# Designing a minibinder for an HxlR-like protein

The target is an HxlR-like helix-turn-helix family protein from Bacilli.

Target sequence: METCKMQPLKKSICPARRVLNLLKGKFTLEILSEIINGNIHYGSLLRSVEGINPRILAQRLHDFEQEGILSRKVLPTSPPQVEYKMTKKGIALRSIVEEMKKWEQTYRN

Starting binder: SPEEDERYVDNLGGYAAYLIFYEKDREKLKKKVLEILEMLKRLLRKAPKNKFVKKETREILEMIYENFKDDPEIVKEIKEVEELIEKN

Predicted starting complex, target first:
């Protein structure tokens, strides 16, 4: 039942474009770096990422959850406690982020 | 204790940040935001000189304001919390 389809070779769609779009938001790499190192609460992230404002941080955490980079856990305390955790997809980004750091360290003037 | 109060405000900040994007019912969101603002007032009355609580409260208020700046009831409640911060 399967047929061999002869299709014109499409222009290259770079898979890295989706990764780049994921990472291009202001403060994105800084937030990911903090979470990779175990900084998993909104308040501590807000204090650790220089110059970020509260709304931008909340937006980035939401975006990371929507993309499957983070999962969120709401603990039934009073008030509720919210924790963020790297997913397998998020952990897989770790080597990419580390290589970006190495590239910058190697080639910075 | 100061440690408990500081943990409390930190939890409120994380909860507010979560609600703004996760609670899709706008009326339920507003009700919960008003509850958070009331909890902040109570905490500031309990710990009026705690600099950490004051600082973290200002950050929470900024986030709420950006999402509710066209809501006069929430803006009024924000101003009341700000007055408590400045009172001491």
């Amino acid at each position: 039942m399967e047929t061999c389809k002869m299709q014109p070779l499409k222009k290259s769609i770079c898979p890295a474009r989706r990764v780049l779009n994921l990472l291009k938001g202001k403060f994105t790499l800084e937030i990911l770096s903090e979470i990779i190192n175990g900084n998993i609460h909104y308040g501590s992230l807000l204090r650790s990422v220089e110059g970020i404002n509260p709304r931008i941080l909340a937006q980035r955490l939401h975006d990371f959850e929507q993309e499957g980079i983070l999962s969120r856990k709401v603990l039934p305390t009073s008030p509720p406690q919210v924790e963020y955790k790297m997913t397998k997809k998020g952990i897989a980004l770790r080597s990419i982020v580390e290589e970006m750091k190495k590239w910058e360290q190697t080639y910075r003037n | 204790s100061p440690e408990e109060d500081e943990r409390y405000v930190d939890n409120l900040g994380g909860y507010a940040a979560y609600l703004i994007f996760y609670e899709k019912d706008r009326e339920k969101l507003k009700k919960k935001v008003l509850e958070i603002l009331e909890m902040l007032k109570r905490l500031l009355r309990k710990a009026p000189k705690n600099k950490f609580v004051k600082k973290e409260t200002r950050e929470i208020l900024e986030m709420i304001y950006e999402n509710f700046k066209d809501d006069p009831e929430i803006v009024k409640e924000i101003k009341e919390v700000e007055e408590l911060i400045e009172k001491n």

All structures here are predicted, and each verdict on binding is computed from their interfaces rather than measured.

## 1. G14M and Y22R

Q: In the binder's first helix, Gly14 grazes target Tyr42 and Val82, while Tyr22 rests against target Glu65 and Arg72. What do G14M and Y22R do?

A: The predicted effect is negative, so the starting binder remains the running best. Met14 reaches target Tyr42, Leu61, Val82 and Tyr84. Arg22 pairs with target Glu65 but lies near Arg72, where repulsion may outweigh the added packing.

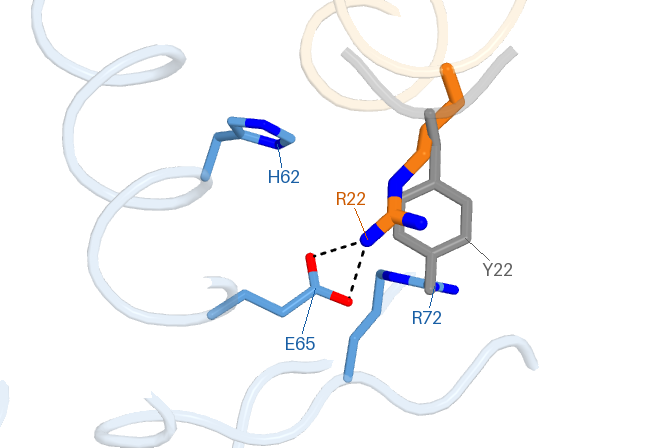
Y22R beside target His62, Glu65 and Arg72, with the old side chain gray, the new orange and target residues blue. Each close-up shows one of several predicted models, with close polar atoms joined by dashes; the text goes by what most predictions agree on, which may be fewer bonds.

## 2. Y15T and Y18A

Q: Binder Tyr15 touches target Pro80, and Tyr18 covers target strand residues Arg72, Val74 and Val82. How do Y15T and Y18A fare?

A: Predicted affinity is far lower, and no reliable binding arrangement emerges. One or both rings probably supply important packing.

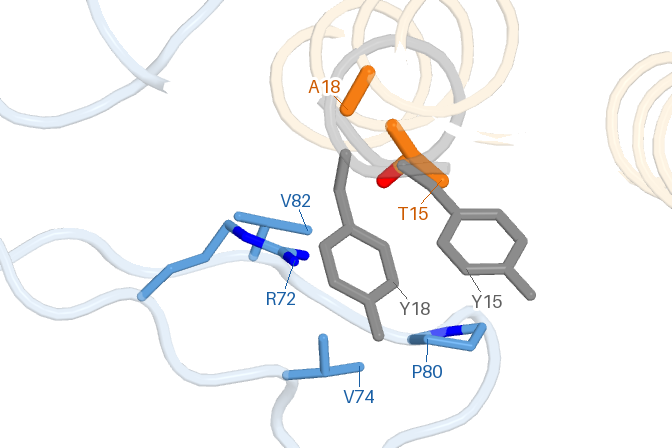
Y15T and Y18A with target Arg72, Val74, Pro80 and Val82.

## 3. D10R and Y22T

Q: Binder Asp10 forms a salt bridge with target Arg47, and Tyr22 meets target Glu65 and Arg72. What follows from D10R and Y22T?

A: The pair is predicted to impair binding. The binder's placement becomes uncertain, so repulsion between Arg10 and target Arg47 is only a possibility.

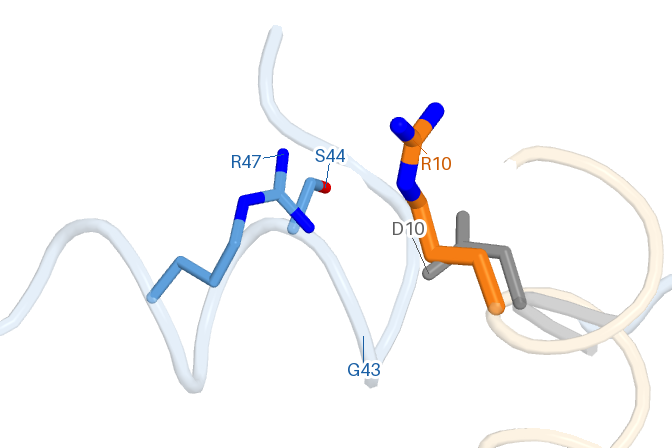
D10R with target Gly43, Ser44 and Arg47.

## 4. G14D and Y18H

Q: Binder Gly14 skims target Tyr42 and Val82, while Tyr18 lies on the target's strands. What about G14D and Y18H?

A: This variant is inferior by the score. Asp14 hydrogen-bonds to target His41 and the Tyr42 and Gly43 backbone, and His18 to target Arg72. These bonds may not repay the cost of stripping water from polar groups.

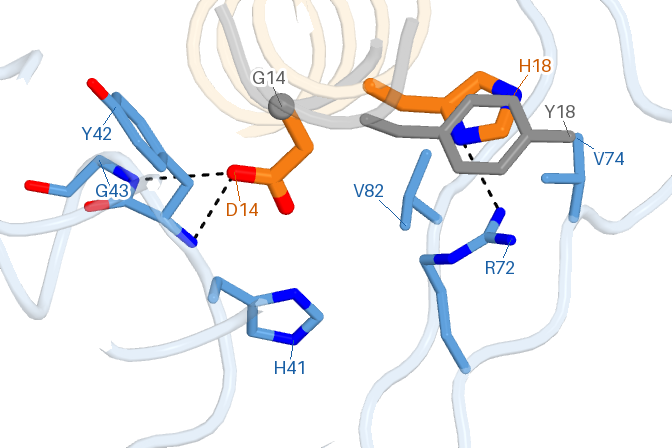
G14D and Y18H with target His41, Tyr42, Gly43 and Arg72.

## 5. G14M and Y15Q

Q: Binder Gly14 sits near target Tyr42, and Tyr15 against target Pro80. How do G14M and Y15Q compare with the running best?

A: They are predicted to be very damaging, leaving no dependable model of the complex. Both variants replacing Tyr15 fall sharply, suggesting that its ring matters, though neither isolates it.

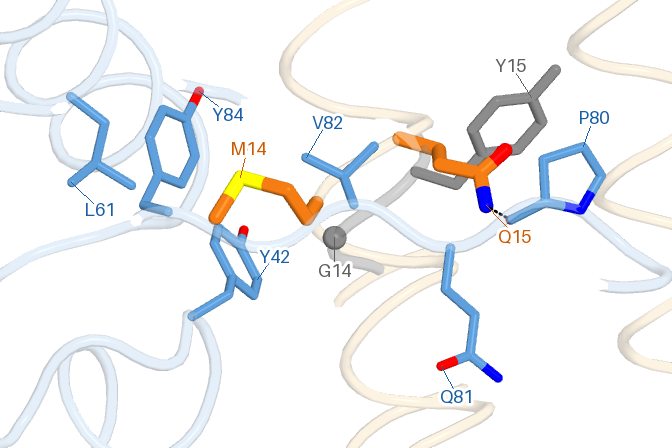
G14M and Y15Q with target Tyr42, Leu61, Pro80 and Val82.

## 6. N11D and F52Y

Q: Binder Asn11 contacts target Pro79 and Gln81, while Phe52, in the third helix, leans on target Arg47. What do N11D and F52Y bring?

A: Predicted affinity is lower. Asp11 hydrogen-bonds to target Gln81, but Tyr52 leaves target Arg47, which also loses its salt bridge to binder Glu56. Loosening that arginine may explain the decline.

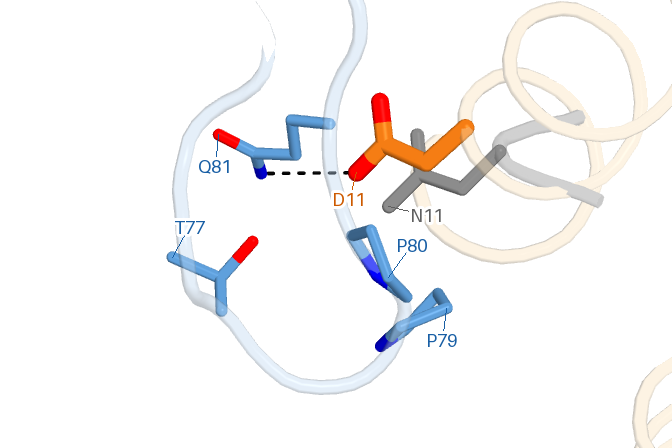
N11D with target Pro79, Pro80 and Gln81.

## 7. G14D and M63F

Q: Binder Gly14 brushes target Tyr42, and Met63 touches both Tyr42 and Pro54. What happens with G14D and M63F?

A: The predicted effect is negative. Asp14 again bonds to the target backbone, while Phe63 keeps only target Pro54. Binder Glu59 and Glu62 lose that proline, so the third helix may sit less snugly.

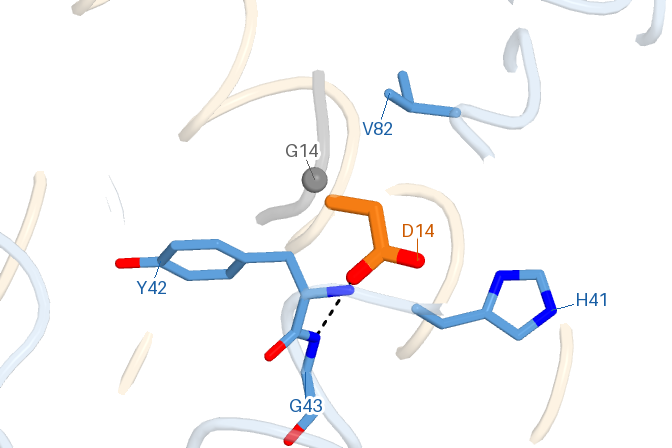
G14D with target His41, Tyr42, Gly43 and Val82.

## 8. F21L and F52Y

Q: Binder Phe21 lies along target helix residues Ala58, Gln59 and His62, and Phe52 meets target Arg47. How do F21L and F52Y perform?

A: By the score, they are inferior. Leu21 loses target Gln59, and Tyr52 scarcely reaches target Arg47. Binder Glu56 again loses its salt bridge, casting suspicion on F52Y.

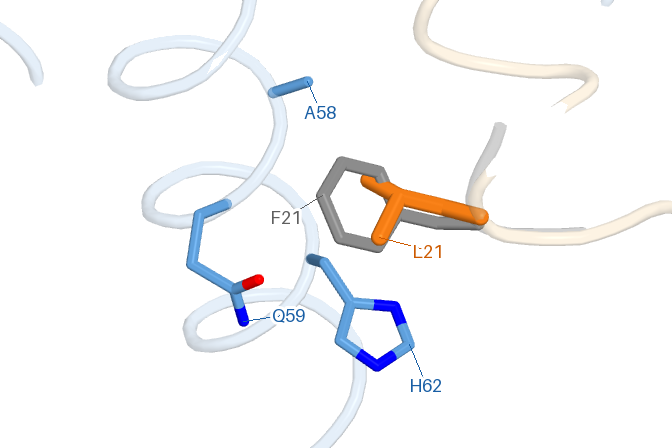
F21L with target Ala58, Gln59 and His62.

## 9. M63E and E66D

Q: Binder Met63 contacts target Tyr42 and Pro54, and Glu66 touches target Arg55. What results from M63E and E66D?

A: These changes are predicted to impair binding. Glu63 retains only target Pro54, and Asp66 has no lasting contact. A charge probably suits this nonpolar patch poorly, and aspartate may be too short.

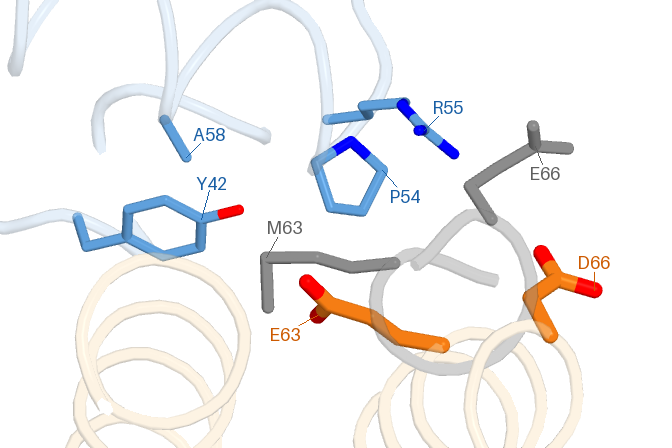
M63E and E66D with target Tyr42, Pro54 and Arg55.

## 10. E59W and M63H

Q: Binder Glu59 rests on target Leu46 and Pro54, and Met63 on target Tyr42 and Pro54. What about E59W and M63H?

A: Predicted affinity is higher, and this variant becomes the running best. Trp59 spans target Tyr42, Leu46 and Pro54, while His63 meets target Pro54 and Arg55. The broad indole plausibly suits this hydrophobic surface better than glutamate, though either change could contribute.

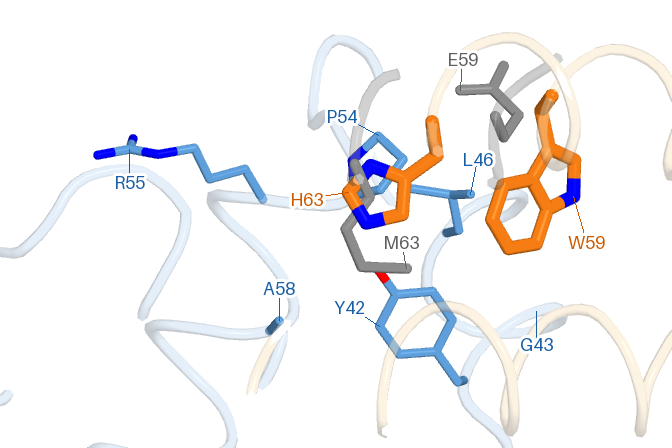
E59W and M63H with target Tyr42, Leu46, Pro54 and Arg55.

## 11. A17I and K55E

Q: Binder Ala17 touches target Tyr42, while Lys55 has no stable target partner. What do A17I and K55E do?

A: The predicted effect is strongly negative. Ile17 adds target Ala58, Glu55 finds no partner, and binder His63 loses target Pro54. These small shifts do not explain so large a drop.

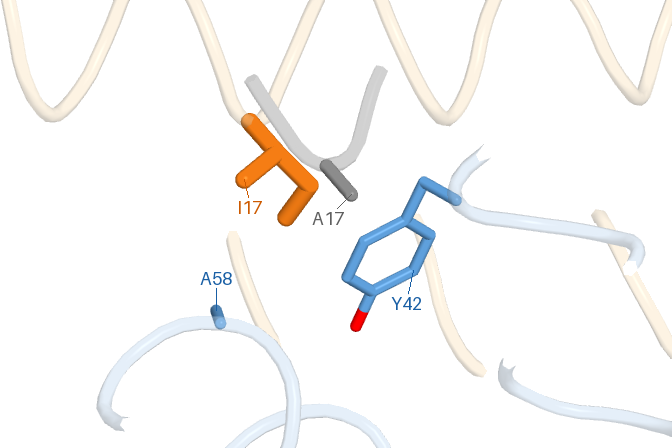
A17I with target Tyr42 and Ala58.

## 12. N11H and E56Q

Q: Binder Asn11 meets target Gln81, and Glu56 pairs with target Arg47. How do N11H and E56Q fare?

A: They are predicted to be damaging. His11 adds target His41, but neutral Gln56 cannot keep the salt bridge, and binder Trp59 loses target Tyr42. Either loss could be responsible.

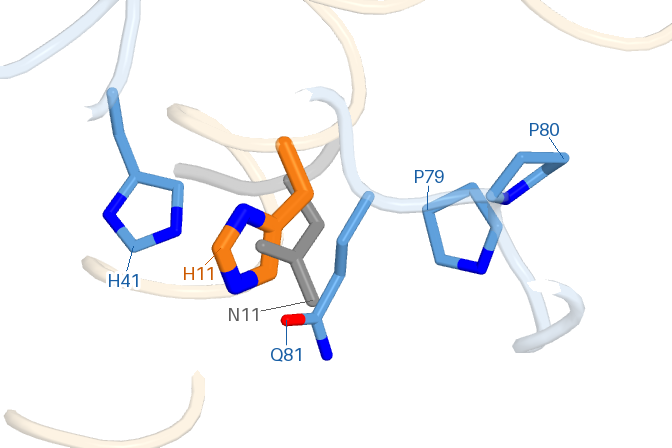
N11H with target His41 and Gln81.

## 13. D10W and Y22D

Q: Binder Asp10 pairs with target Arg47, and Tyr22 now hydrogen-bonds to target His62 and Glu65. What follows from D10W and Y22D?

A: Predicted affinity is lower. Trp10 lies against target Arg47, and Asp22 forms a salt bridge with target Arg72. The binder shifts, however, pulling its Tyr18 off target Arg72 and Val74, which probably costs more than is gained.

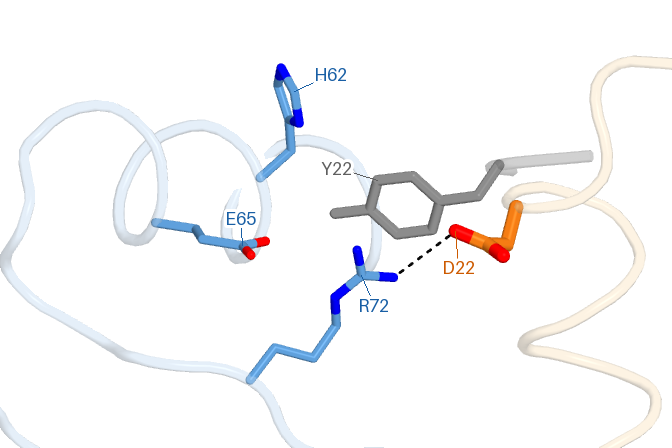
Y22D with target His62, Glu65 and Arg72.

## 14. A17D and Y18F

Q: Binder Ala17 contacts target Tyr42, and Tyr18 covers target Arg72, Val74 and Val82. What happens with A17D and Y18F?

A: The variant is inferior by the score. Asp17 sits against target Tyr42 and Ala58, likely a poor place for a charge. Phe18 loses target Val82, and binder Trp59 slips off target Tyr42.

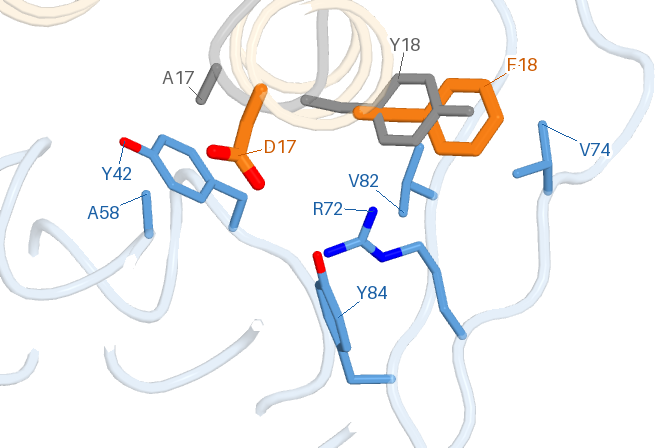
A17D and Y18F with target Tyr42, Ala58, Arg72 and Val82.

## 15. G14M and E56D

Q: Binder Gly14 hardly reaches target Tyr42 and Val82, while Glu56 pairs with target Arg47. What do G14M and E56D bring?

A: They are predicted to improve binding, and both join the running best. Met14 nestles among target His41, Tyr42, Leu61, Val82 and Tyr84, while Asp56 keeps the salt bridge. Binder Asp10 trades target Arg47 for His41 and Tyr42. Filling this largely hydrophobic pocket probably helps, a benefit that partner changes may mask in variants 1 and 5.

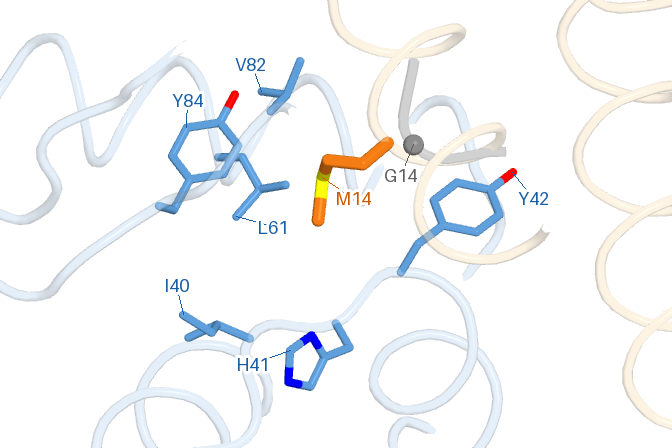
G14M with target His41, Tyr42, Leu61, Val82 and Tyr84.

## 16. A17I and K55E

Q: Binder Ala17 now only grazes target Ala58, and Lys55 still lacks a target partner. What do A17I and K55E do here?

A: The predicted effect is positive, and both are carried forward. Ile17 fits against target Tyr42, Leu57 and Ala58, while Glu55 forms a salt bridge with target Arg47. Only Met14 and Asp56 distinguish this binder from variant 11, so they may reposition it enough to allow these contacts.

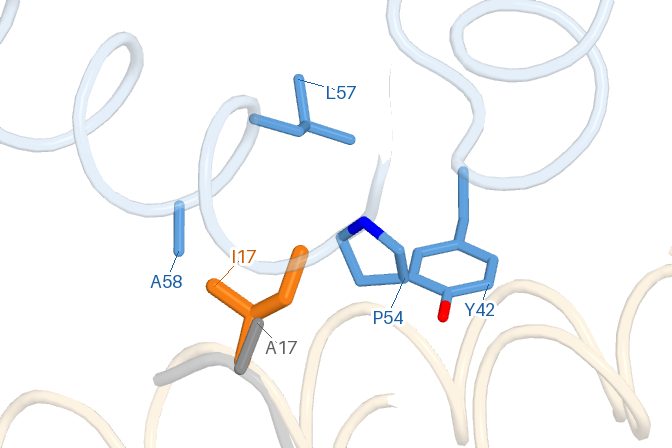
A17I with target Tyr42, Leu57 and Ala58.

## 17. E55D and W59E

Q: Binder Glu55 pairs with target Arg47, and Trp59 covers target Tyr42, Gly43, Leu46, Arg47 and Pro54. How do E55D and W59E perform?

A: Predicted affinity is lower. Asp55 loses the salt bridge, and Glu59 keeps only target Tyr42 and Leu46. Shorter reach and reduced nonpolar coverage are both plausible causes.

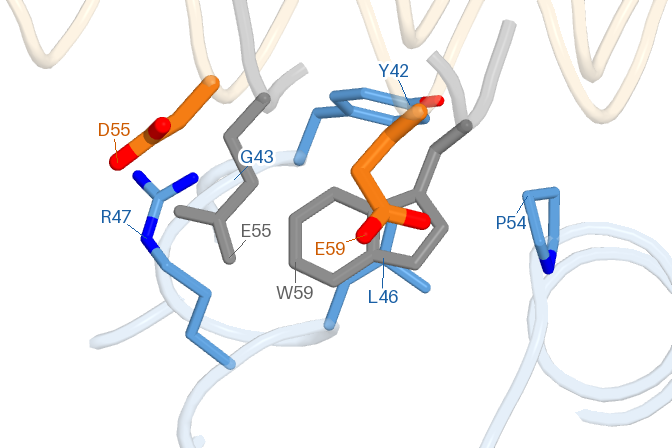
E55D and W59E with target Tyr42, Leu46, Arg47 and Pro54.

## 18. F21L and Y22Q

Q: Binder Phe21 touches target Ala58, Gln59 and His62, while Tyr22 hydrogen-bonds to target His62 and Glu65. What about F21L and Y22Q?

A: They are predicted to be tolerated, with little difference, and the running best stands. Leu21 keeps target Ala58 and His62, while Gln22 touches only target Arg72. Apparently neither ring is essential here.

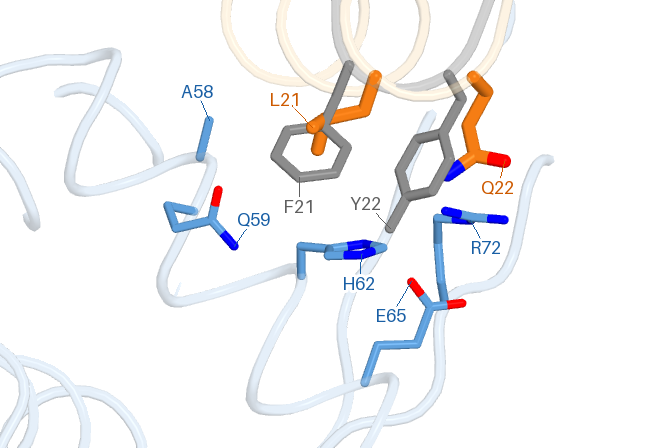
F21L and Y22Q with target Ala58, His62, Glu65 and Arg72.

## 19. G13V and W59V

Q: Binder Gly13 brushes target Tyr42, and Trp59 spreads across target Tyr42, Leu46, Pro54 and their neighbors. What results from G13V and W59V?

A: The pair is predicted to impair binding severely. Val59 retains only target Tyr42 and Leu46. Val13 presses on that tyrosine, while binder Met14 and Ile17 lose target Leu61 and Leu57, respectively. Crowding may compound the loss of the indole.

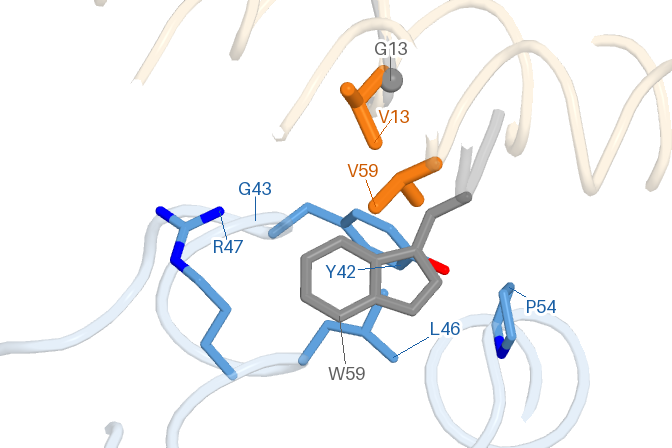
G13V and W59V with target Tyr42, Leu46, Arg47 and Pro54.

## What this target wants

The overall best is variant 16, carrying G14M, A17I, K55E, E56D, E59W and M63H. It is far superior to the start by the score, and its interface is confidently predicted.

Final binder: SPEEDERYVDNLGMYAIYLIFYEKDREKLKKKVLEILEMLKRLLRKAPKNKFVKEDTRWILEHIYENFKDDPEIVKEIKEVEELIEKN

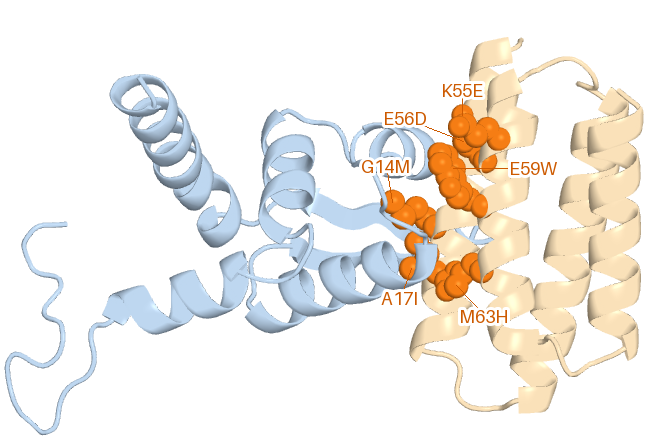
The final complex, with the target pale blue, the binder pale orange and side chains differing from the start as orange spheres.

The predictions favor hydrophobic packing around target Tyr42, supplied by binder Met14, Ile17 and Trp59. They also favor tyrosines at binder positions 15 and 18, the first against target Pro79 and Pro80, the second over target Arg72, Val74 and Val82. Target Arg47 appears best served by binder Glu55 and an acid at 56, alongside Phe52. Binder His63 and Glu66 extend the interface to target Pro54 and Arg55, while binder positions 21 and 22 accept leucine and glutamine.

The predictions disfavor variants with aspartate at binder position 14 or 17, a charge at 22, valine at 13, tyrosine at 52, or no ring at 15, 18 or 59. Because changes come in pairs, these individual preferences are inferences, and the same pair can lower or raise predicted affinity depending on its neighbors.